The starting design, a helical minibinder of 67 residues, lay with its first, third and fourth helices against a response regulator from Azospirillum, or possibly one domain of it.

Target: MPIRVLIIEDEPLIVLDLKAILGELGCEVAAVAGTAEEALEAAGRERLDLILADIRLPGPMDGIDAVKAIQARARIPVLFVTGNWRELRDRGLPDAMAIGKPYLPSVLRQAIQTVMGQTVTGNGR

Starting binder: SVYEELRKVVPKKEIEEAEELARNNNPEELMNKAFDKYKKAKSKKEKAKYYFLVLLAAEEIERRAAQ

A model of the two together, with the target as the first chain:
Amino acid sequence: MPIRVLIIEDEPLIVLDLKAILGELGCEVAAVAGTAEEALEAAGRERLDLILADIRLPGPMDGIDAVKAIQARARIPVLFVTGNWRELRDRGLPDAMAIGKPYLPSVLRQAIQTVMGQTVTGNGR
Amino acid sequence: SVYEELRKVVPKKEIEEAEELARNNNPEELMNKAFDKYKKAKSKKEKAKYYFLVLLAAEEIERRAAQ
Repeated sequence: MPIRVLIIEDEPLIVLDLKAILGELGCEVAAVAGTAEEALEAAGRERLDLILADIRLPGPMDGIDAVKAIQARARIPVLFVTGNWRELRDRGLPDAMAIGKPYLPSVLRQAIQTVMGQTVTGNGR
Repeated sequence: SVYEELRKVVPKKEIEEAEELARNNNPEELMNKAFDKYKKAKSKKEKAKYYFLVLLAAEEIERRAAQ
């Protein structure tokens, strides 16, 4: 079964780029959400194996809010793909996996493989 | 690919200028500057142009690393 991914991102060109890279890895994009509300709806509807999340989203809740709400219901691995990585520490997610924007395709691919690989040495990624 | 899709909508002159910039500059610096402009751009046309430059710079970085 392919890895089923939720993309939480409101920029259409970035979504298209993420889809292309996920396709190269054999992943399936189960849903795309441009707001935290859409992300929660998708997570309630879809079986998900991975979340790729930006922090900055339109509306009252951001990507960190969305991820926290989803993870309160189900344990789904998360990779933050964001230009605002500092906020993860400040908002109580200091150990969250993240890469910055802009990213290299090779770095994103490796980060996805690392998150899904779930090595026993976890903290030494 | 997104790169190939964007090549279809970006004017050829701008493609040639972007390719020259990517080859003749520090591609990491170019990628970061282009992304900053992409985030600030307000029109779909400008967003497409600057994201194309991000992808060109990323391709150049990866091409050099493969050597």

The binder's Val2, Leu6 and Tyr51 covered a target helix bearing Leu13, Ile14, Leu16 and Asp17, while its Tyr38 and Lys47 engaged target Glu11. Binder Met31, Phe35 and Ile61 lined the target loop from Lys101 to Leu104, and binder Glu62 hydrogen-bonded to target Ser106 just beyond. All structures and outcomes here came from computing and comparing predicted complexes, not from measurement. Each trial mutated the incumbent, the best binder so far.

Trial 1, Glu17→Arg + Tyr51→Phe, was predicted to strengthen binding. Phe51 gave up the tyrosine's hydrogen bond to target Asp17 but still rested against that residue, Leu13 and Ile14, a largely apolar patch that may suit a plain ring. Binder position 17, on the second helix, had no lasting target contact before or after. Neither mutation could be credited alone, and both were carried forward.

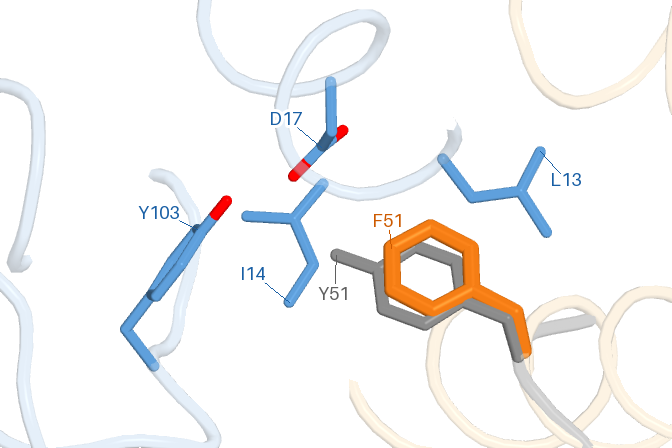
Tyr51→Phe, with the old side chain in gray, the new in orange, and target Leu13, Ile14, Asp17 and Tyr103 in blue. Here and below, any dashes link polar atoms that lie close in one sampled model; some don't hold up in repeat predictions, and the text doesn't count them.

Trial 2, Val2→Ile + Leu55→Phe, scored below the incumbent. Ile2 met target Leu16 and Asp17 as valine had, while Phe55 lost leucine's glancing contact with target Asp17. Binder Glu62 even gained a salt bridge to target Arg109, so the contacts did not readily explain the decline.

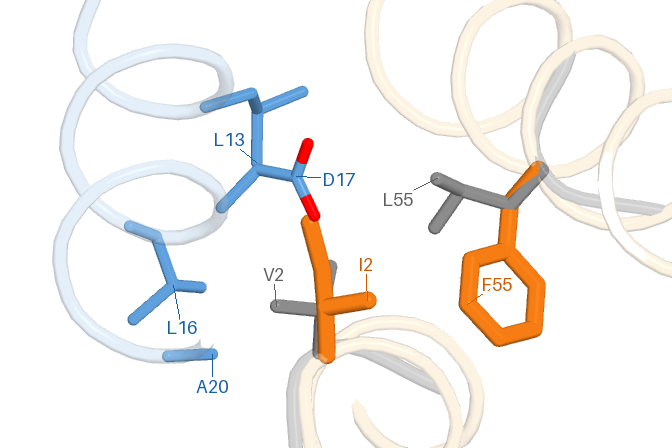
Val2→Ile + Leu55→Phe beside target Leu13, Leu16, Asp17 and Ala20.

With Leu6→Phe + Met31→Glu + Phe35→Val in trial 3, computed binding went down steeply. The binder shifted: positions 31 and 35 left the target's Lys101–Leu104 loop, Glu31 settling against target Gln110 and Val35 grazing target Gln110 and Thr114. Position 6 lost its light touch on target Leu13. A charge and a shorter side chain probably made a poor cover for the loop's apolar surface.

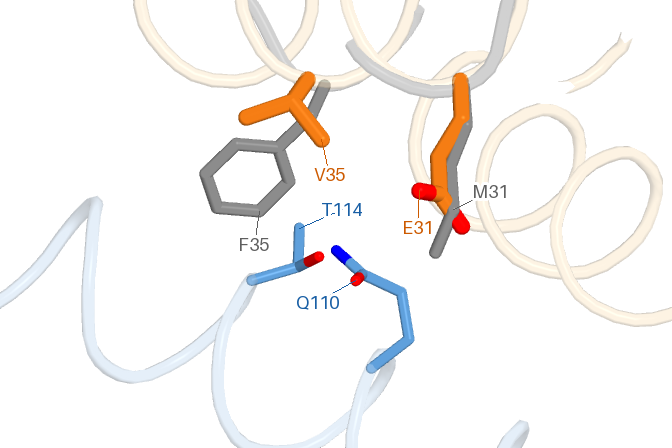
Met31→Glu + Phe35→Val near target Gln110 and Thr114, with the old binder overlaid on the variant's pose.

Trial 4, Met31→Ile + Phe51→Leu, was expected to hurt badly, and the binder could not be placed reliably. Met31 had spanned target Pro102, Tyr103 and Leu104, while Phe51 had covered the target helix. Trading a flexible chain for a β-branched one and a ring for a smaller leucine may have loosened both patches at once.

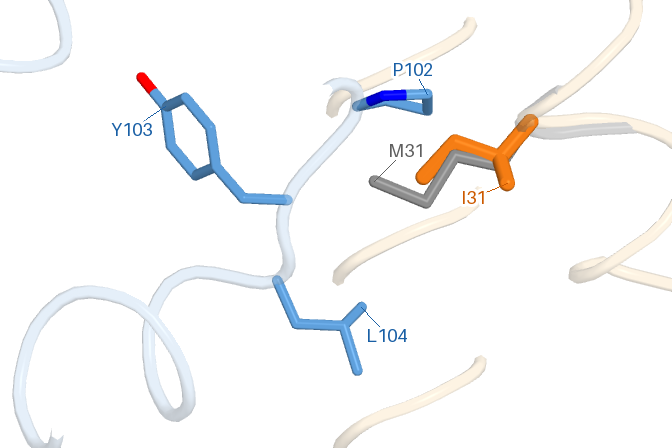
Met31→Ile overlaid on the incumbent's pose, by target Pro102, Tyr103 and Leu104.

In trial 5, Val2→Tyr + Lys47→Arg scored far below the incumbent. The binder sat differently, with position 2 moving from target Leu16 and Asp17 to Trp85 and Ile99. Position 47 exchanged its salt bridge to target Glu11 for a faint contact with target Met97. Since arginine preserved the charge, the size or shape of either newcomer was the likelier problem.

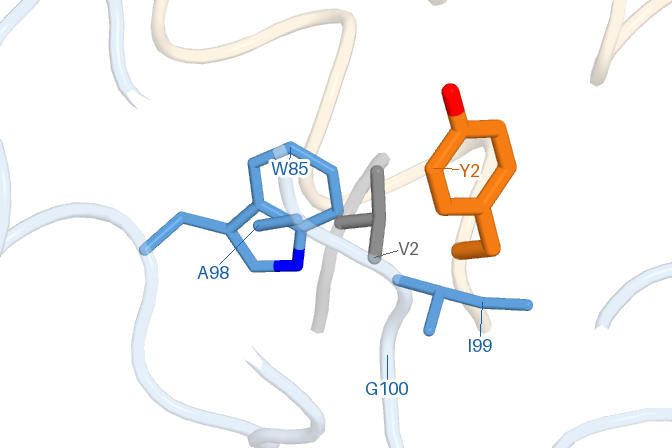
Val2→Tyr near target Trp85, Ala98, Ile99 and Gly100, with the old binder overlaid on the variant's pose.

Trial 6, Met31→Phe + Glu62→Asp, was predicted to weaken binding greatly. Phe31 kept methionine's three loop partners. Asp62 still hydrogen-bonded to target Ser106 but no longer nestled against target Leu104, Pro105 and Ser106, and binder Tyr38 lost its packing against target Glu11. Glutamate's extra methylene may therefore matter, although the ring at 31 could share the blame.

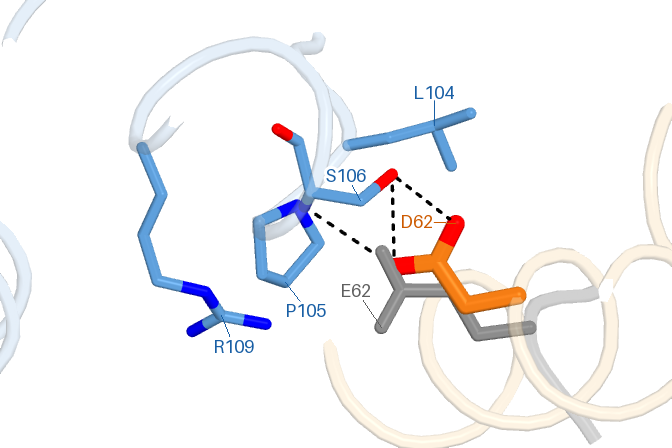
Glu62→Asp beside target Leu104, Pro105, Ser106 and Arg109.

Glu5→Lys + Phe35→Leu + Leu55→Phe, trial 7, was predicted to destabilize the complex severely, leaving no trustworthy pose. Glu5 had made no steady contact and Leu55 only a marginal one, whereas Phe35 had lain on target Lys101 and Pro102. Aromatic rings pack well against proline, so losing this one was a plausible cause, though Phe55 had also appeared in an earlier losing variant.

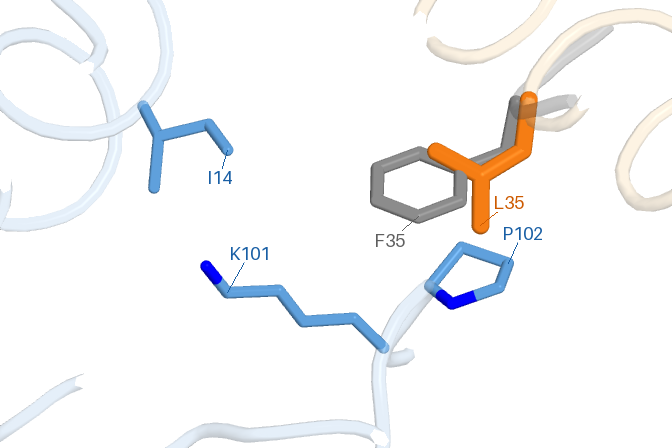
Phe35→Leu overlaid on the incumbent's pose, by target Ile14, Lys101 and Pro102.

Trial 8, Met31→Leu + Phe35→Trp, scored about level with the incumbent, which stayed. Trp35 held target Lys101 and Pro102 and also reached Ile14. Leu31 kept only target Pro102 of methionine's three partners, and binder Tyr38 stopped packing against target Glu11. Gains and losses may have cancelled, but position 35 seemed to have room for a larger ring.

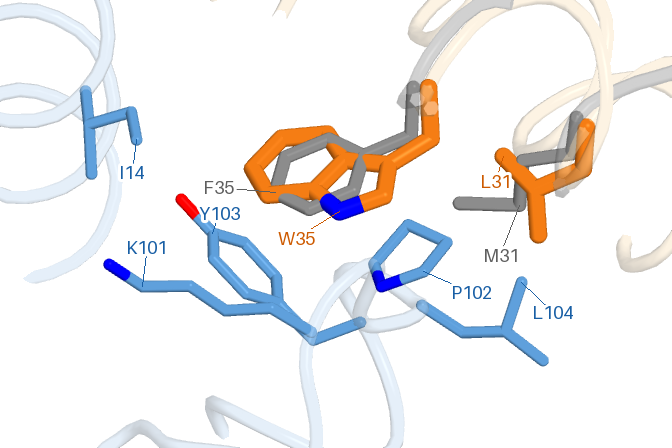
Met31→Leu + Phe35→Trp with target Ile14 and Lys101 through Leu104.

In trial 9, Met31→Phe + Val54→Ser + Glu62→Ala sent computed binding sharply down, and no dependable placement emerged. Alanine could not supply glutamate's hydrogen bonds to target Ser106. Serine put a polar group where Val54 had brushed target Pro102, and Phe31 put a rigid ring where methionine had followed the loop. Any of the three could have contributed.

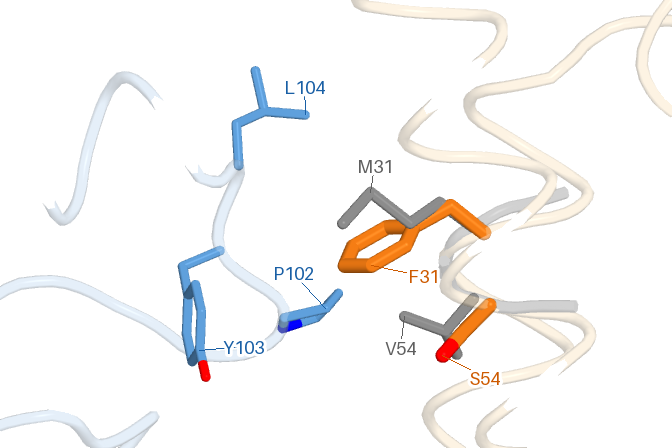
Met31→Phe + Val54→Ser overlaid on the incumbent's pose, by target Pro102, Tyr103 and Leu104.

Trial 10, Phe35→Met + Glu62→Arg, was expected to hurt greatly, with the binder's position left uncertain. It removed the ring that had covered target Lys101 and Pro102, along with the carboxylate that had held target Ser106. A positive charge at 62 might also have been repelled by nearby target Arg109.

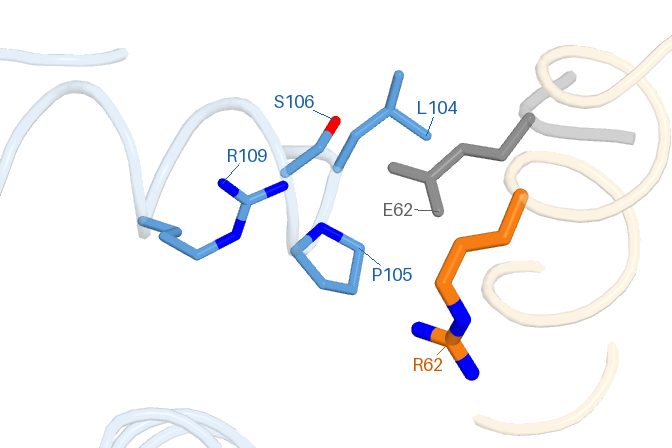
Glu62→Arg with target Leu104, Pro105, Ser106 and Arg109.

Val2→Ile + Ala48→Lys + Glu62→Gln, in trial 11, scored far below the incumbent and gave no reliable pose. Ile2 had preserved valine's contacts earlier, so suspicion fell more on the others. Glutamine kept glutamate's length without its charge, and lysine put a long, charged chain where Ala48 had skimmed the apolar target Leu13.

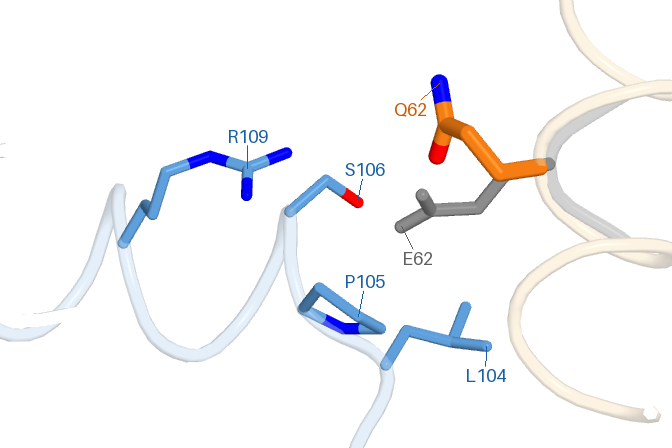
Glu62→Gln overlaid on the incumbent's pose, by target Leu104, Pro105, Ser106 and Arg109.

Trial 12, Asn32→Gln + Tyr38→Ala + Glu62→Lys, was predicted to weaken binding drastically, and the binder found no convincing seat. Asn32 had only grazed target Pro102, but Tyr38 had hydrogen-bonded to target Glu11 and leaned on both it and Ile14. Removing that ring while reversing the charge opposite target Ser106 probably undid anchors at both ends of the site.

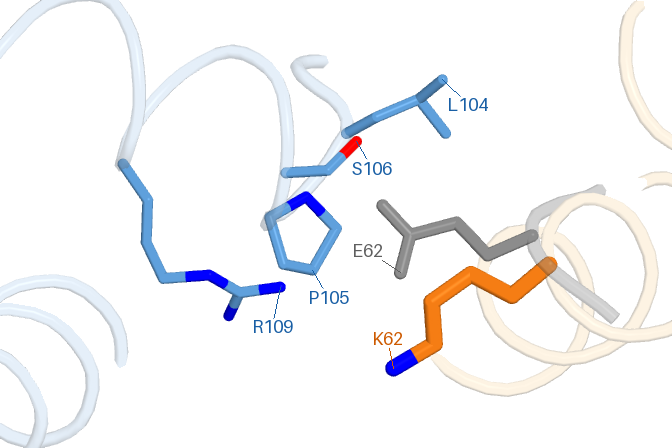
Glu62→Lys overlaid on the incumbent's pose, by target Leu104, Pro105, Ser106 and Arg109.

For trial 13, Glu5→Asp + Tyr38→Phe + Phe51→Val, computed binding went far down, with no pose secure enough to read. Glu5 had lacked a steady partner. Phe38 had no hydroxyl to offer target Glu11, and valine was probably too small to replace Phe51 across target Leu13, Ile14 and Asp17. These costs could not be separated.

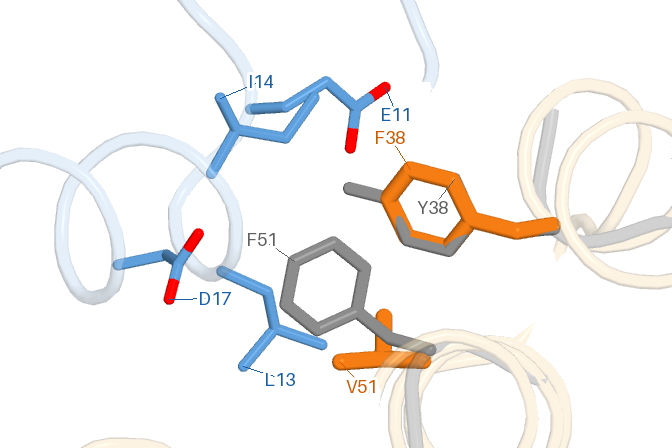
Tyr38→Phe + Phe51→Val overlaid on the incumbent's pose, by target Glu11, Leu13, Ile14 and Asp17.

Trial 14, Val2→Arg + Lys47→Asn, was predicted to destabilize the complex. Arg2 formed a salt bridge with target Asp17 but lost valine's contact with target Leu16. Asn47 gave up the bridge to target Glu11 and merely brushed target Leu13, while binder Tyr38 lost its packing against that glutamate. The new ion pair apparently did not repay these losses.

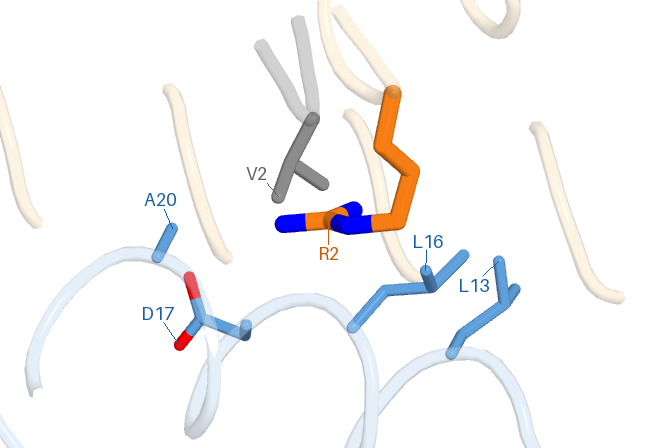
Val2→Arg beside target Leu13, Leu16, Asp17 and Ala20.

In trial 15, Ala18→Leu + Glu19→Lys + Asn32→Gln was expected to help, and all three mutations entered the incumbent. Positions 18 and 19, on the second helix, made no steady target contact in either form, and Gln32 touched target Pro102 as lightly as asparagine had. Their contacts did not explain the gain, though an effect on the binder's own fold was possible.

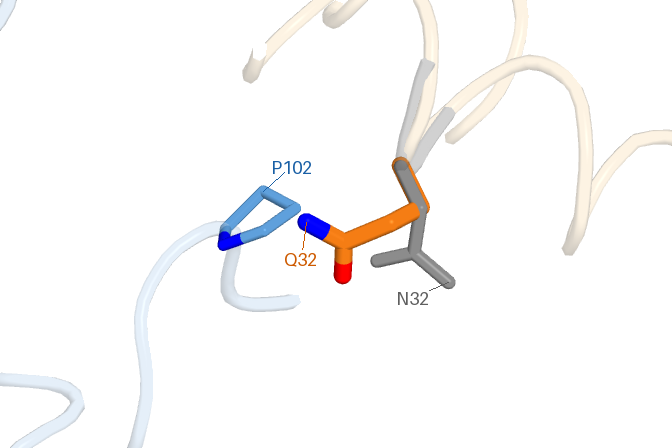
Asn32→Gln beside target Pro102.

Trial 16, Leu6→Ile + Leu55→Phe + Ile61→Val, scored below that new incumbent. Ile6 still met target Leu13, Phe55 grazed target Asp17 as leucine had, and Val61 stayed on target Leu104. With the partners unchanged, the cause was unclear, though the smaller valine may have fitted less snugly.

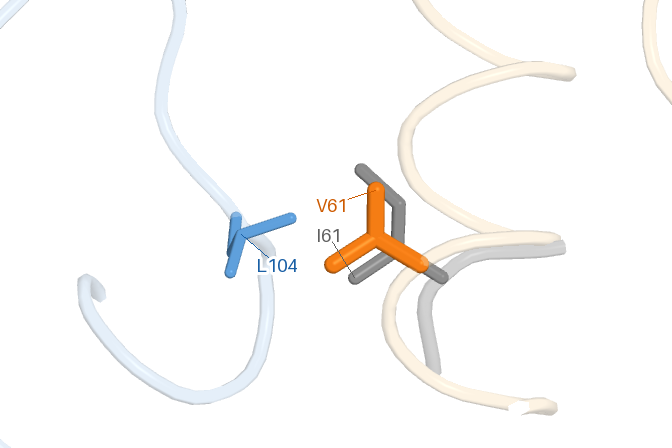
Ile61→Val beside target Leu104.

The best design overall came from trial 15 and carried Glu17→Arg + Ala18→Leu + Glu19→Lys + Asn32→Gln + Tyr51→Phe. It scored far above the start, with a confidently predicted interface.

Final binder: SVYEELRKVVPKKEIERLKELARNNNPEELMQKAFDKYKKAKSKKEKAKYFFLVLLAAEEIERRAAQ

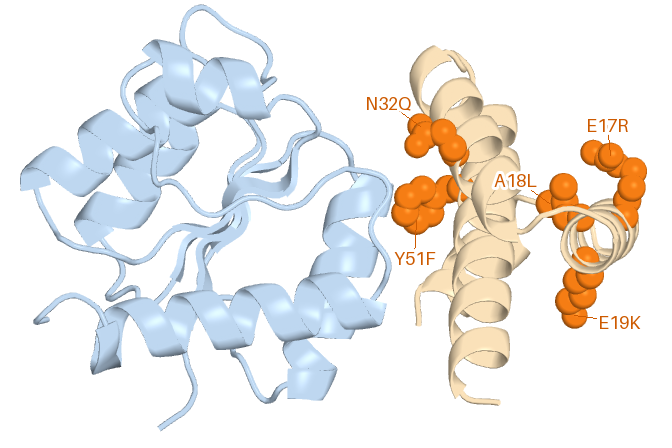
The whole final complex, with the target in pale blue, the binder in pale orange and the side chains that differ from the start as orange spheres.

Against this target, the predictions favored two apolar patches flanked by polar anchors. On the target's Leu13–Asp17 helix, that meant binder Phe51, supported by a compact Val2 and by Leu6. On the target's Lys101–Leu104 loop, it meant the binder's flexible Met31, its Ile61 and an aromatic ring at 35, where tryptophan was tolerated alongside Leu31. The anchors were the hydroxyl of binder Tyr38 and the positive charge of binder Lys47 at target Glu11, and the long acidic side chain of binder Glu62 at target Ser106.

The predictions disfavored every variant that replaced binder Val2, Tyr38, Lys47 or Glu62, removed the ring at 35 or 51, or put phenylalanine at 55, although these mutations always came with others. Both predicted gains kept the anchors and rings in place and included changes on the second helix, away from direct contact with the target.